Client: What stands out on this target, the bacterial sulfur carrier protein ThiS?

Consultant: Its only phenylalanine, just ahead of the glycine tail. Every structure and binding effect we discuss is a prediction, not a measurement.

Client: The target sequence is: MNATVNGESIELPEGLTVATLLRHLGVRAERVAVERNGQVVKKVRHAEEQVSAGDVLEIVTFVGGG

The starting antibody Fv is: VH: QVQLVQSGAEVKKPGSSVKVSCKASGGNFKYPVISWVRQAPGQGLEWMGWILASFGALNYAQKFQGRVIITADESSNTAYMELNSLKSEDTAVYYCAKGMEGKKTPGYRELGLDFEIWGQGTMVTVSS VL: DIVLTQTPLSLPVSLGDQASISCRSSQSLLDSDGNTYLHWYLQKPGQSPKLLIYKVSNRASGVPDRFSGSGSGTDFTLKISRVEAEDLGVYFCSQVSGDLTITFGAGTKLELK

Structure prediction before any mutation:
């Protein structure tokens, strides 16, 4: 399935949650913020929020510097 | 070129409040994390807090918890810092600052707190 | 809060000298992600601070290579190989902790003898 992540179309496995998407992308989960289709996905919901074809996701991570 | 432009100097009485604005312009920034840092005359730098408005994320320095309110208006790319219950010790230059936007990999963007861009500063004088 | 102690507080120099500024933290700055978020800023008189070095040793854009940073754990150093007039001002170290809070050192004033 295809979704847009940070403005790029990405082909993804079926059946991902936000949590498993982050793992698939190699993103550290502890300092991350996720927005799905214009709505913030709270951390407590990452394990249950489903990712669907055509979703638009914005994923950011906070770091101490670059 | 990204710039942070702050509101003008303010003179305030003890017990009042001040609200300083910081407008980001001149660049392509989607998720600005705006920090507020102050400097009393002849003194060092003191971090007050940061905001990432698009994700509703805030962090306040413990010293200012309960007195500082940091907000933002995404449509105008403007952050605000309000400091309440002013004392003479709050006389300082107040800066906004933005860290580097770090690596953009497929699937995420890093938002840093290494302050690459600073506003010009806003002098707030608190006197009787 | 993590305390950063800078030494010296004042560093008188002649132009062309090598300068060395220390920043010591009250605890290790090694983050759980393996990075060390220790940064250096220069503030010239009447100006906003300017980022010089990020993550211990990386020069920010436009910063000359006479500036170098080093250190690990709790002990960090900023070096200027040949001081120029534009380098005068106050140098601050800063750290970003794991909870994304920031503290600064008190500053080191680099000034002419």
């Amino acid at each position: 399935m295809n979704a847009t992540v940070n403005g790029e179309s990405i082909e993804l496995p079926e059946g991902l949650t936000v949590a498993t998407l982050l793992r698939h992308l190699g993103v550290r989960a502890e300092r991350v913020a996720v927005e799905r289709n214009g709505q913030v996905v709270k951390k407590v919901r990452h394990a249950e929020e489903q990712v669907s074809a055509g979703d638009v996701l914005e994923i950011v991570t906070f770091v101490g510097g670059g | 070129q990204v710039q942070l432009v702050q509101s003008g100097a303010e003179v305030k009485k003890p017990g009042s409040s001040v609200k300083v604005s910081c407008k980001a312009s001149g660049g392509n920034f989607k998720y600005p994390v705006i920090s507020w840092v102050r400097q009393a005359p002849g003194q060092g730098l003191e971090w007050m807090g940061w905001i990432l408005a698009s994700f509703g994320a805030l962090n306040y320095a413990q010293k200012f918890q309960g007195r500082v309110i940091i907000t933002a208006d995404e449509s105008s790319n403007t952050a605000y810092m309000e400091l309440n219950s002013l004392k003479s010790e709050d006389t300082a230059v107040y800066y906004c600052a933005k860290g580097m936007e770090g690596k953009k990999t497929p699937g995420y963007r890093e938002l840093g707190l290494d302050f690459e861009i600073w506003g010009q500063g806003t002098m707030v004088t608190v006197s009787s | 809060d993590i305390v950063l102690t800078q030494t010296p507080l004042s560093l008188p120099v002649s132009l062309g000298d090598q300068a060395s500024i220390s920043c010591r933290s009250s605890q290790s700055l090694l983050d759980s992600d393996g990075n060390t978020y220790l940064h250096w800023y220069l503030q010239k008189p009447g100006q906003s601070p300017k980022l010089l070095i990020y993550k211990v040793s990386n020069r920010a854009s436009g910063v000359p290579d006479r500036f170098s940073g080093s250190g690990s754990g709790t002990d960090f150093t900023l070096k200027i190989s040949r001081v120029e007039a534009e380098d005068l001002g106050v140098y601050f170290c800063s750290q970003v902790s794991g909870d994304l809070t920031i503290t600064f050192g008190a500053g080191t004033k680099l000034e002419l003898k």

How do they meet?

Consultant: Numbering is sequential along each chain, and residues without a VH or VL label are the target's. VH V33, W50 and L52 and VL L100 surround that phenylalanine, F62. CDR-H3 pairs backbone to backbone with the same strand, while VL cradles G64 to G66 and forms salt bridges with R28 and R31. This design is our initial reference.

Client: What does Y to F at position 54 in the VL framework do?

Consultant: It is predicted to be neutral, so the reference stays. Either ring lies against G66, suggesting that the hydroxyl is dispensable.

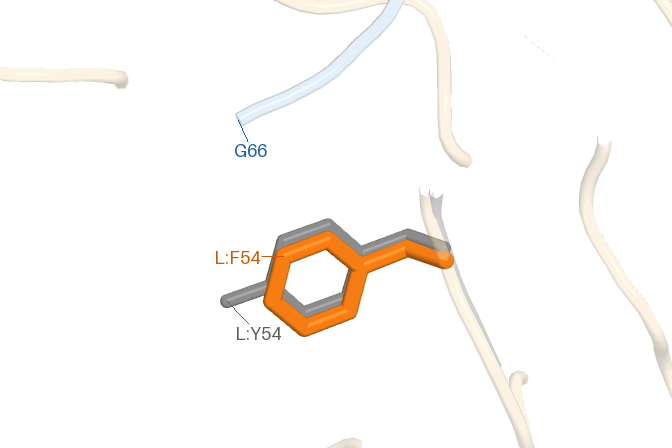
VL Y to F at position 54 near G66, with the old side chain gray, the new one orange and target residues blue, as in all close-ups. Dashes in these pictures mark polar contacts in a single prediction; the text counts only contacts that most of the models share.

Client: And Y to G at position 37 with V to F at position 96, both in VL?

Consultant: That mutant scores far below the reference. VL Y37 in CDR-L1 and V96 in CDR-L3 originally touch the glycine tail, but the mutant cannot be placed reliably. Lost support or crowding could be responsible; the mutations aren't separated.

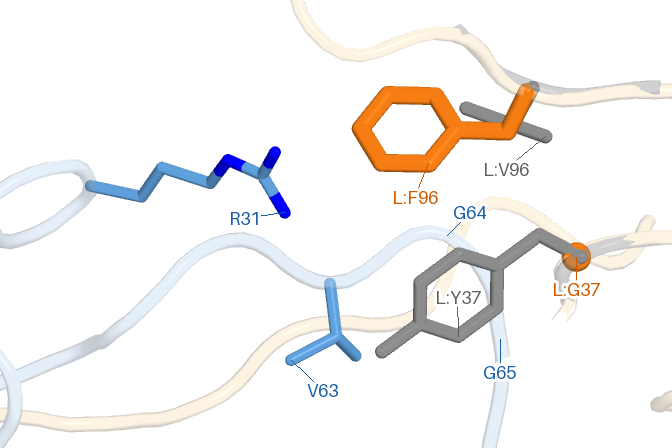
VL Y to G at position 37 and V to F at position 96, overlaid on the earlier pose, with R31 and V63 to G65.

Client: What about S to P at position 32 in VL?

Consultant: It is expected to hurt. This CDR-L1 serine grazes R28, E30 and R31; proline grazes only R28, and VL G98 loses its hydrogen bond to R31. Proline's rigid backbone may suit this loop poorly.

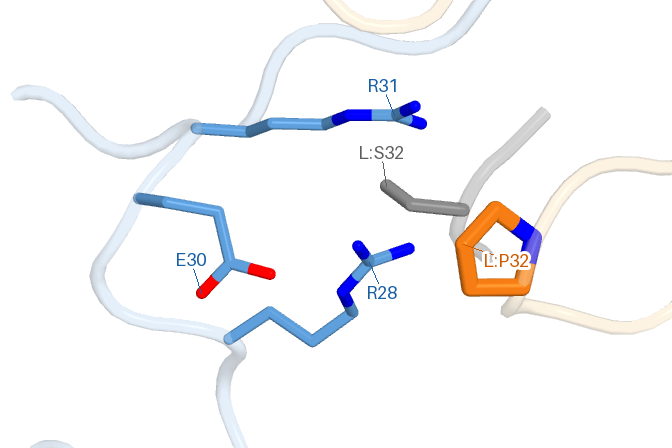
VL S to P at position 32, with R28, E30 and R31.

Client: How does Y to Q at position 108 in VH fare?

Consultant: It is predicted to be beneficial and becomes the reference. The CDR-H3 tyrosine rests on V27, I59 and T61. Glutamine keeps V27 and hydrogen-bonds to the G26 backbone, while VH R109 trades a backbone bond with I59 for contact with V60. A slimmer, flexible side chain may let the loop settle better.

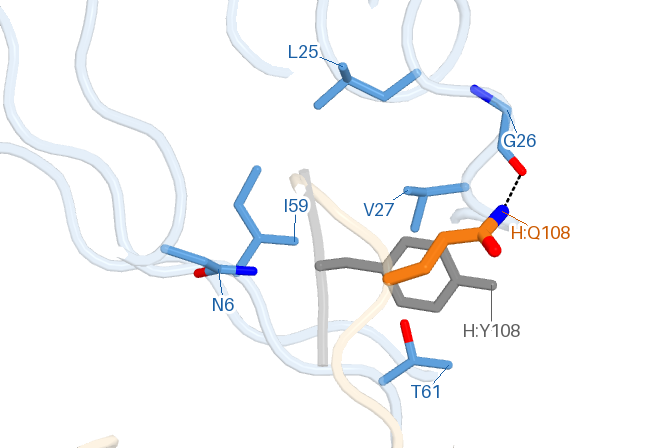
VH Y to Q at position 108, with L25 to V27, I59 and T61.

Client: Suppose VH takes F to V at position 55 and L to H at position 113?

Consultant: The pair is expected to reduce affinity sharply. In CDR-H2, VH F55 spans A33, V34, E35, E58 and V60, whereas valine reaches only A33. The histidine in CDR-H3 retains the backbone bond to V63. I suspect the lost ring, though either mutation could contribute.

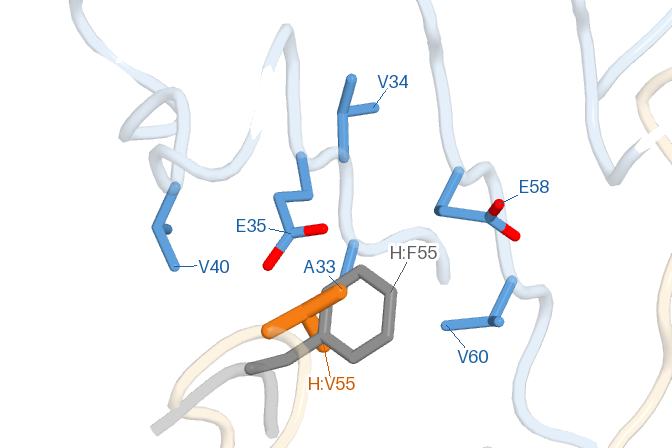
VH F to V at position 55, with A33 to E35, E58 and V60.

Client: In VL, what of S to K at position 32 plus K to M at position 55?

Consultant: Together they are predicted to be strongly deleterious. In the current reference, VL S32 hydrogen-bonds to R28 and E30; lysine only brushes E30 and brings positive charge near the target's arginines. The CDR-L2 methionine touches G64 instead of G66, and VH contacts shift too, so the blame is unclear.

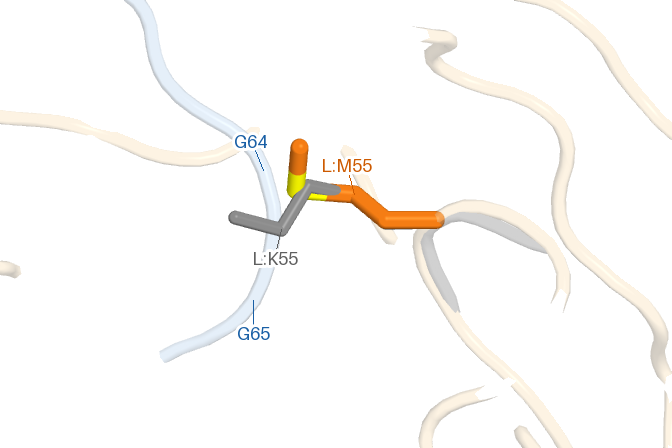
VL K to M at position 55, with G64 and G65 and the old binder overlaid on the new pose.

Client: And P to F at position 32 in VH?

Consultant: This scores above the reference and replaces it. Neither residue at this CDR-H1 position touches the target consistently. VH A57 gains contact with F62, and VH Q108 loses its bond to G26. The benefit may be indirect, through loop shape; the contacts don't settle it.

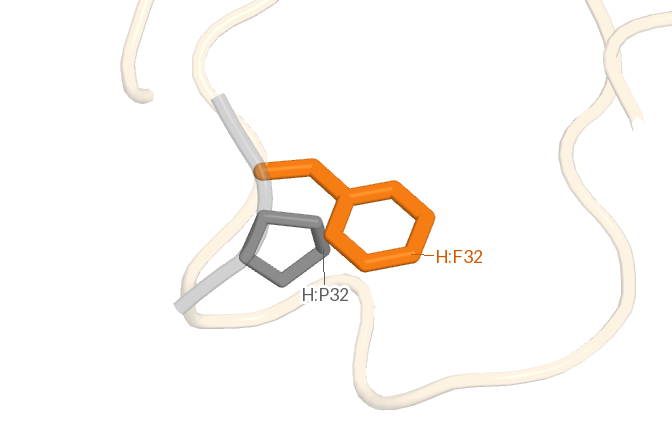
VH P to F at position 32, with no target residue close enough to draw.

Client: What happens with P to R at position 106 in VH?

Consultant: The prediction is neutral, and we keep proline. It lies against E8 from CDR-H3, while arginine forms a salt bridge there and reaches I10. The cost of immobilizing and desolvating arginine may offset those gains.

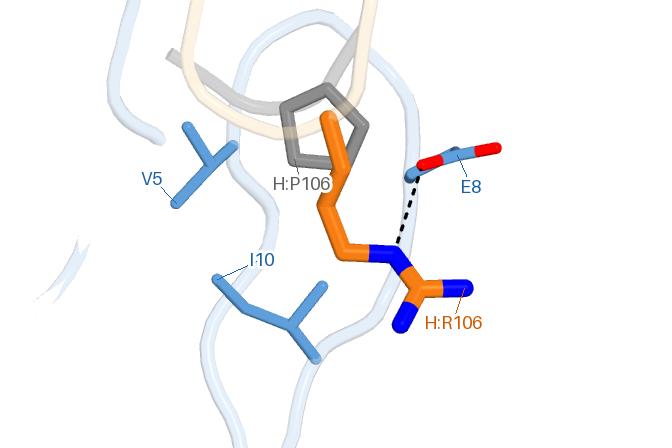
VH P to R at position 106, with V5, E8 and I10.

Client: What about reverting VH, Q to Y at position 108?

Consultant: That is expected to hurt. Glutamine now barely reaches N6, while tyrosine regains I59 and T61 and VH R109 loses V60. Glutamine is favored even without its G26 bond, so that bond is unlikely to be the whole explanation.

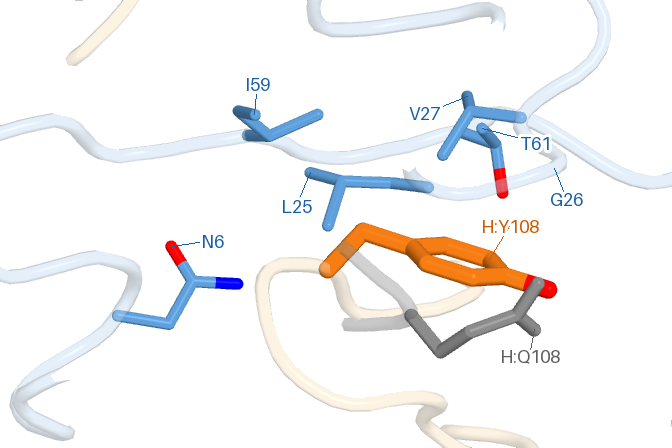
VH Q to Y at position 108, with N6, L25 to V27, I59 and T61.

Client: How about W to Y at position 50 and D to H at position 114, both in VH?

Consultant: The mutant falls far below the reference in score. Tyrosine in CDR-H2 still meets F62, but histidine in CDR-H3 gives up the aspartate's packing on G65 and hydrogen bond to G66. VL Y54 and K55 also release G66. A loosened tail is a plausible cause, though the smaller ring may matter too.

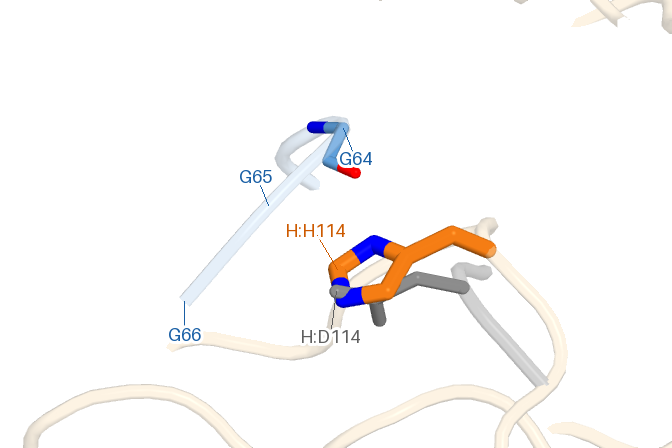
VH D to H at position 114, with G64 to G66.

Client: And S to Y at position 54 in VH?

Consultant: It is predicted to be deleterious. The CDR-H2 serine skims E35 and V40, whereas tyrosine presses against E35 and hydrogen-bonds to it. Those added contacts don't account for the decline.

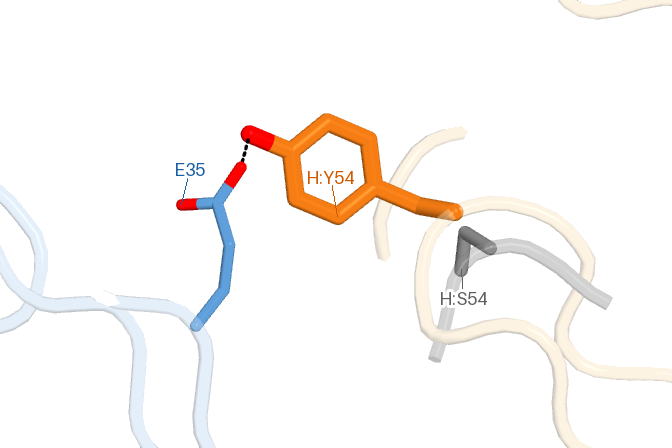
VH S to Y at position 54, with E35.

Client: What if VH takes L to Q at position 52 and G to E at position 56?

Consultant: This CDR-H2 pair is expected to enhance affinity, and both enter the reference. Glutamine keeps leucine's contact with F62, glutamate reaches V40 where glycine had no steady contact, and VH L111 joins the packing on F62. Fuller coverage may explain it, but neither mutation can be credited alone.

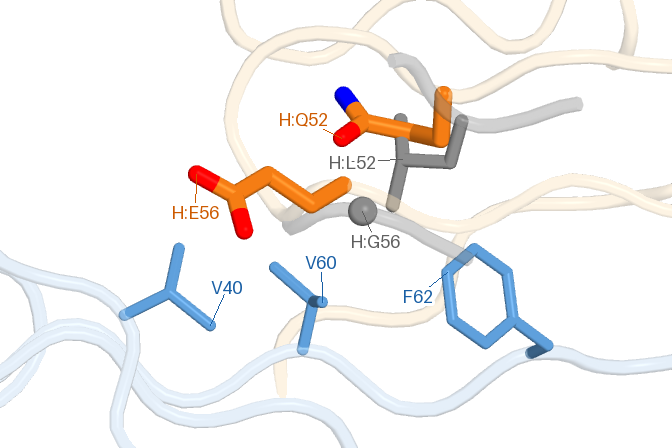
VH L to Q at position 52 and G to E at position 56, with V40, V60 and F62.

Client: Where does F to I at position 55 in VH land?

Consultant: It scores far below the reference. Isoleucine keeps A33, V34, E35 and V60 but misses E58. VH E56 loses V40, and VH K30 switches its salt bridge from E35 to E58. Hydrophobicity alone seems insufficient; a flat ring probably fits this strand surface better than a branched chain.

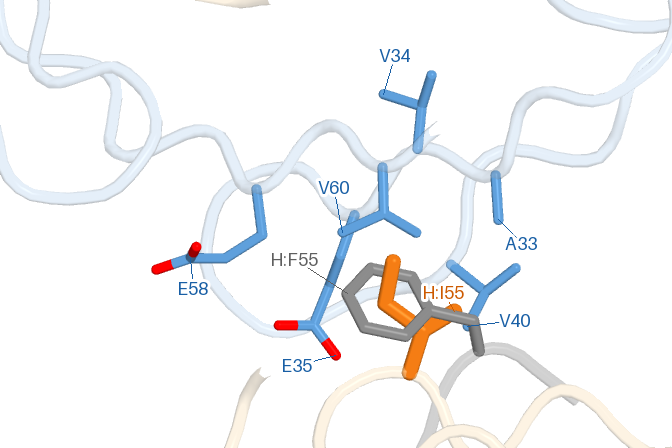
VH F to I at position 55, with A33 to E35, V40, E58 and V60.

Client: And S to A at position 32 in VL?

Consultant: No real change is predicted, so serine stays. Alanine gives up the hydrogen bonds to R28 and merely grazes it. Given the proline and lysine mutants, being small and leaving the backbone unconstrained may matter more than those bonds.

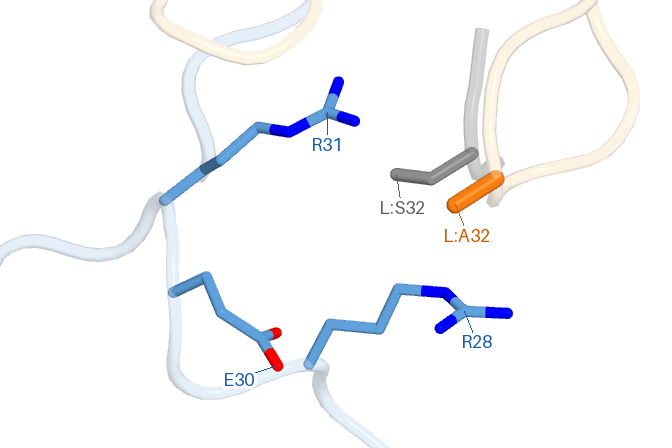
VL S to A at position 32, with R28, E30 and R31.

Client: What does Y to N at position 37 in VL give?

Consultant: It scores level with the reference and isn't adopted. Tyrosine covers V63 to G65; asparagine touches G64 and hydrogen-bonds to the G65 backbone. Glycines leave their backbone accessible, so a polar contact can apparently replace the ring.

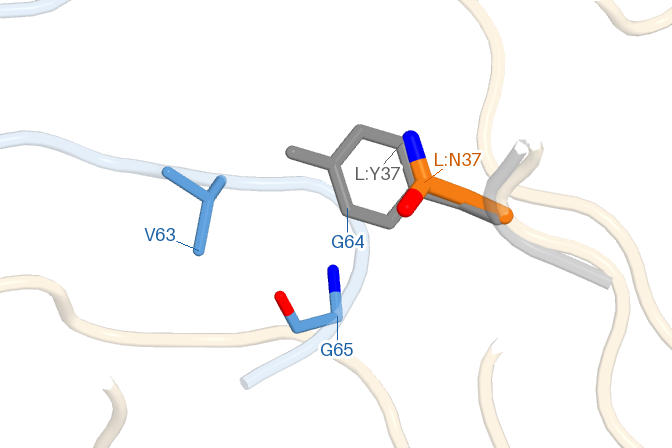
VL Y to N at position 37, with V63 to G65.

Client: How about E to M at position 56 in VH, with Y to G at position 54 in VL?

Consultant: The combination is predicted to be neutral and is left out. Methionine touches V40 as glutamate does, while glycine abandons G66. Unless the effects cancel, neither that charge nor that ring is essential.

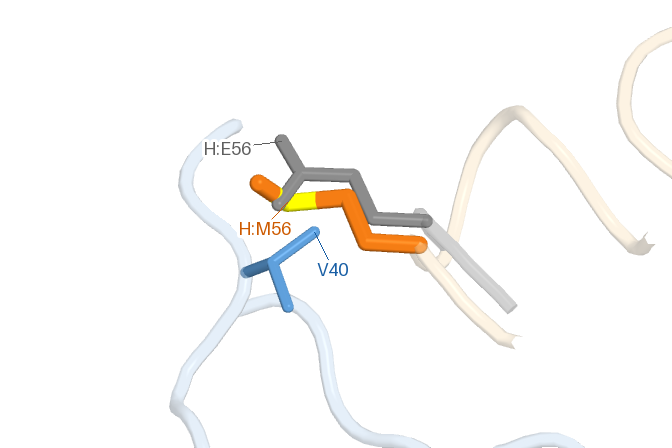
VH E to M at position 56, with V40.

Client: And in VH, P to R at position 106 with E to T at position 110?

Consultant: This is expected neither to help nor to hurt, leaving the reference unchanged. Arginine now only brushes E8 and lacks proline's backbone bond to N6, while threonine preserves the CDR-H3 contact with V63. VH D114 loses its bond to G66, so that bond alone seems not to be decisive.

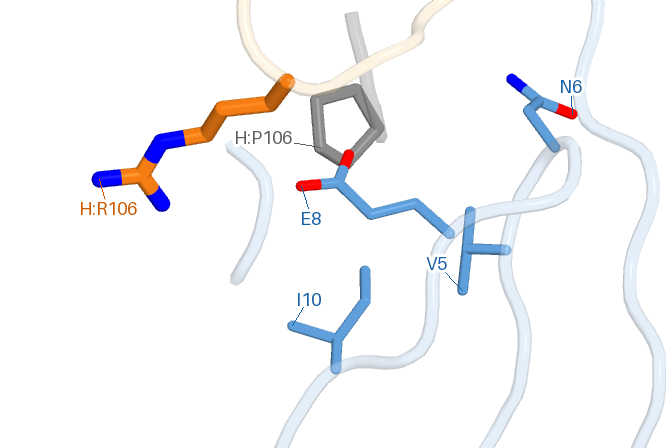
VH P to R at position 106, with V5, N6, E8 and I10.

Client: What about F to Y at position 55 with L to A at position 113, both in VH?

Consultant: They are expected to reduce affinity. Tyrosine holds A33, E35 and V60 but loses V34 and E58, and VH E56 slips off V40. Alanine retains the backbone bond to V63. The hydroxyl may displace the ring, although the shortened leucine could also be costly.

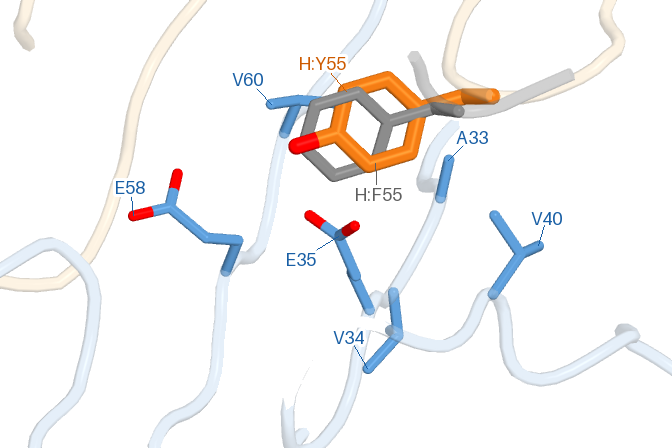
VH F to Y at position 55, with A33 to E35, V40, E58 and V60.

Client: Which design comes out best overall?

Consultant: The one with VL unchanged and VH carrying P to F at position 32, L to Q at position 52, G to E at position 56 and Y to Q at position 108. It scores far above the start, with a confidently modelled interface: VH: QVQLVQSGAEVKKPGSSVKVSCKASGGNFKYFVISWVRQAPGQGLEWMGWIQASFEALNYAQKFQGRVIITADESSNTAYMELNSLKSEDTAVYYCAKGMEGKKTPGQRELGLDFEIWGQGTMVTVSS VL: DIVLTQTPLSLPVSLGDQASISCRSSQSLLDSDGNTYLHWYLQKPGQSPKLLIYKVSNRASGVPDRFSGSGSGTDFTLKISRVEAEDLGVYFCSQVSGDLTITFGAGTKLELK

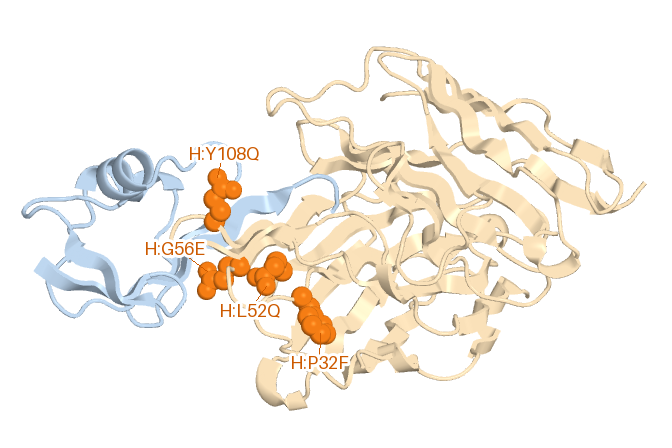
The final complex, with the target pale blue, the binder pale orange and side chains that differ from the start as orange spheres.

Client: So what does this target want?

Consultant: The predictions favor enclosing F62 with VH V33, W50, Q52, A57 and L111 and VL L100, while VH R109, L111 and L113 pair with the backbone at T61 and V63. They favor phenylalanine at VH 55 across the strand surface, glutamine over tyrosine at VH 108, and phenylalanine over proline at VH 32. VH Q52 is best kept with E56, which reaches V40, though methionine seems tolerated at 56.

The glycine tail is held by VH D114 and VL H39, K55 and V96, with tyrosine or asparagine at VL 37. Near R28 and R31, the models favor a small residue between the VL 31 and 33 aspartates.

They argue against branched replacements at VH 55, tyrosine at VH 54, proline at VL 32 and paired mutations that disturb the tail's cradle. An extra salt bridge or hydrogen bond does not by itself promise better predicted affinity.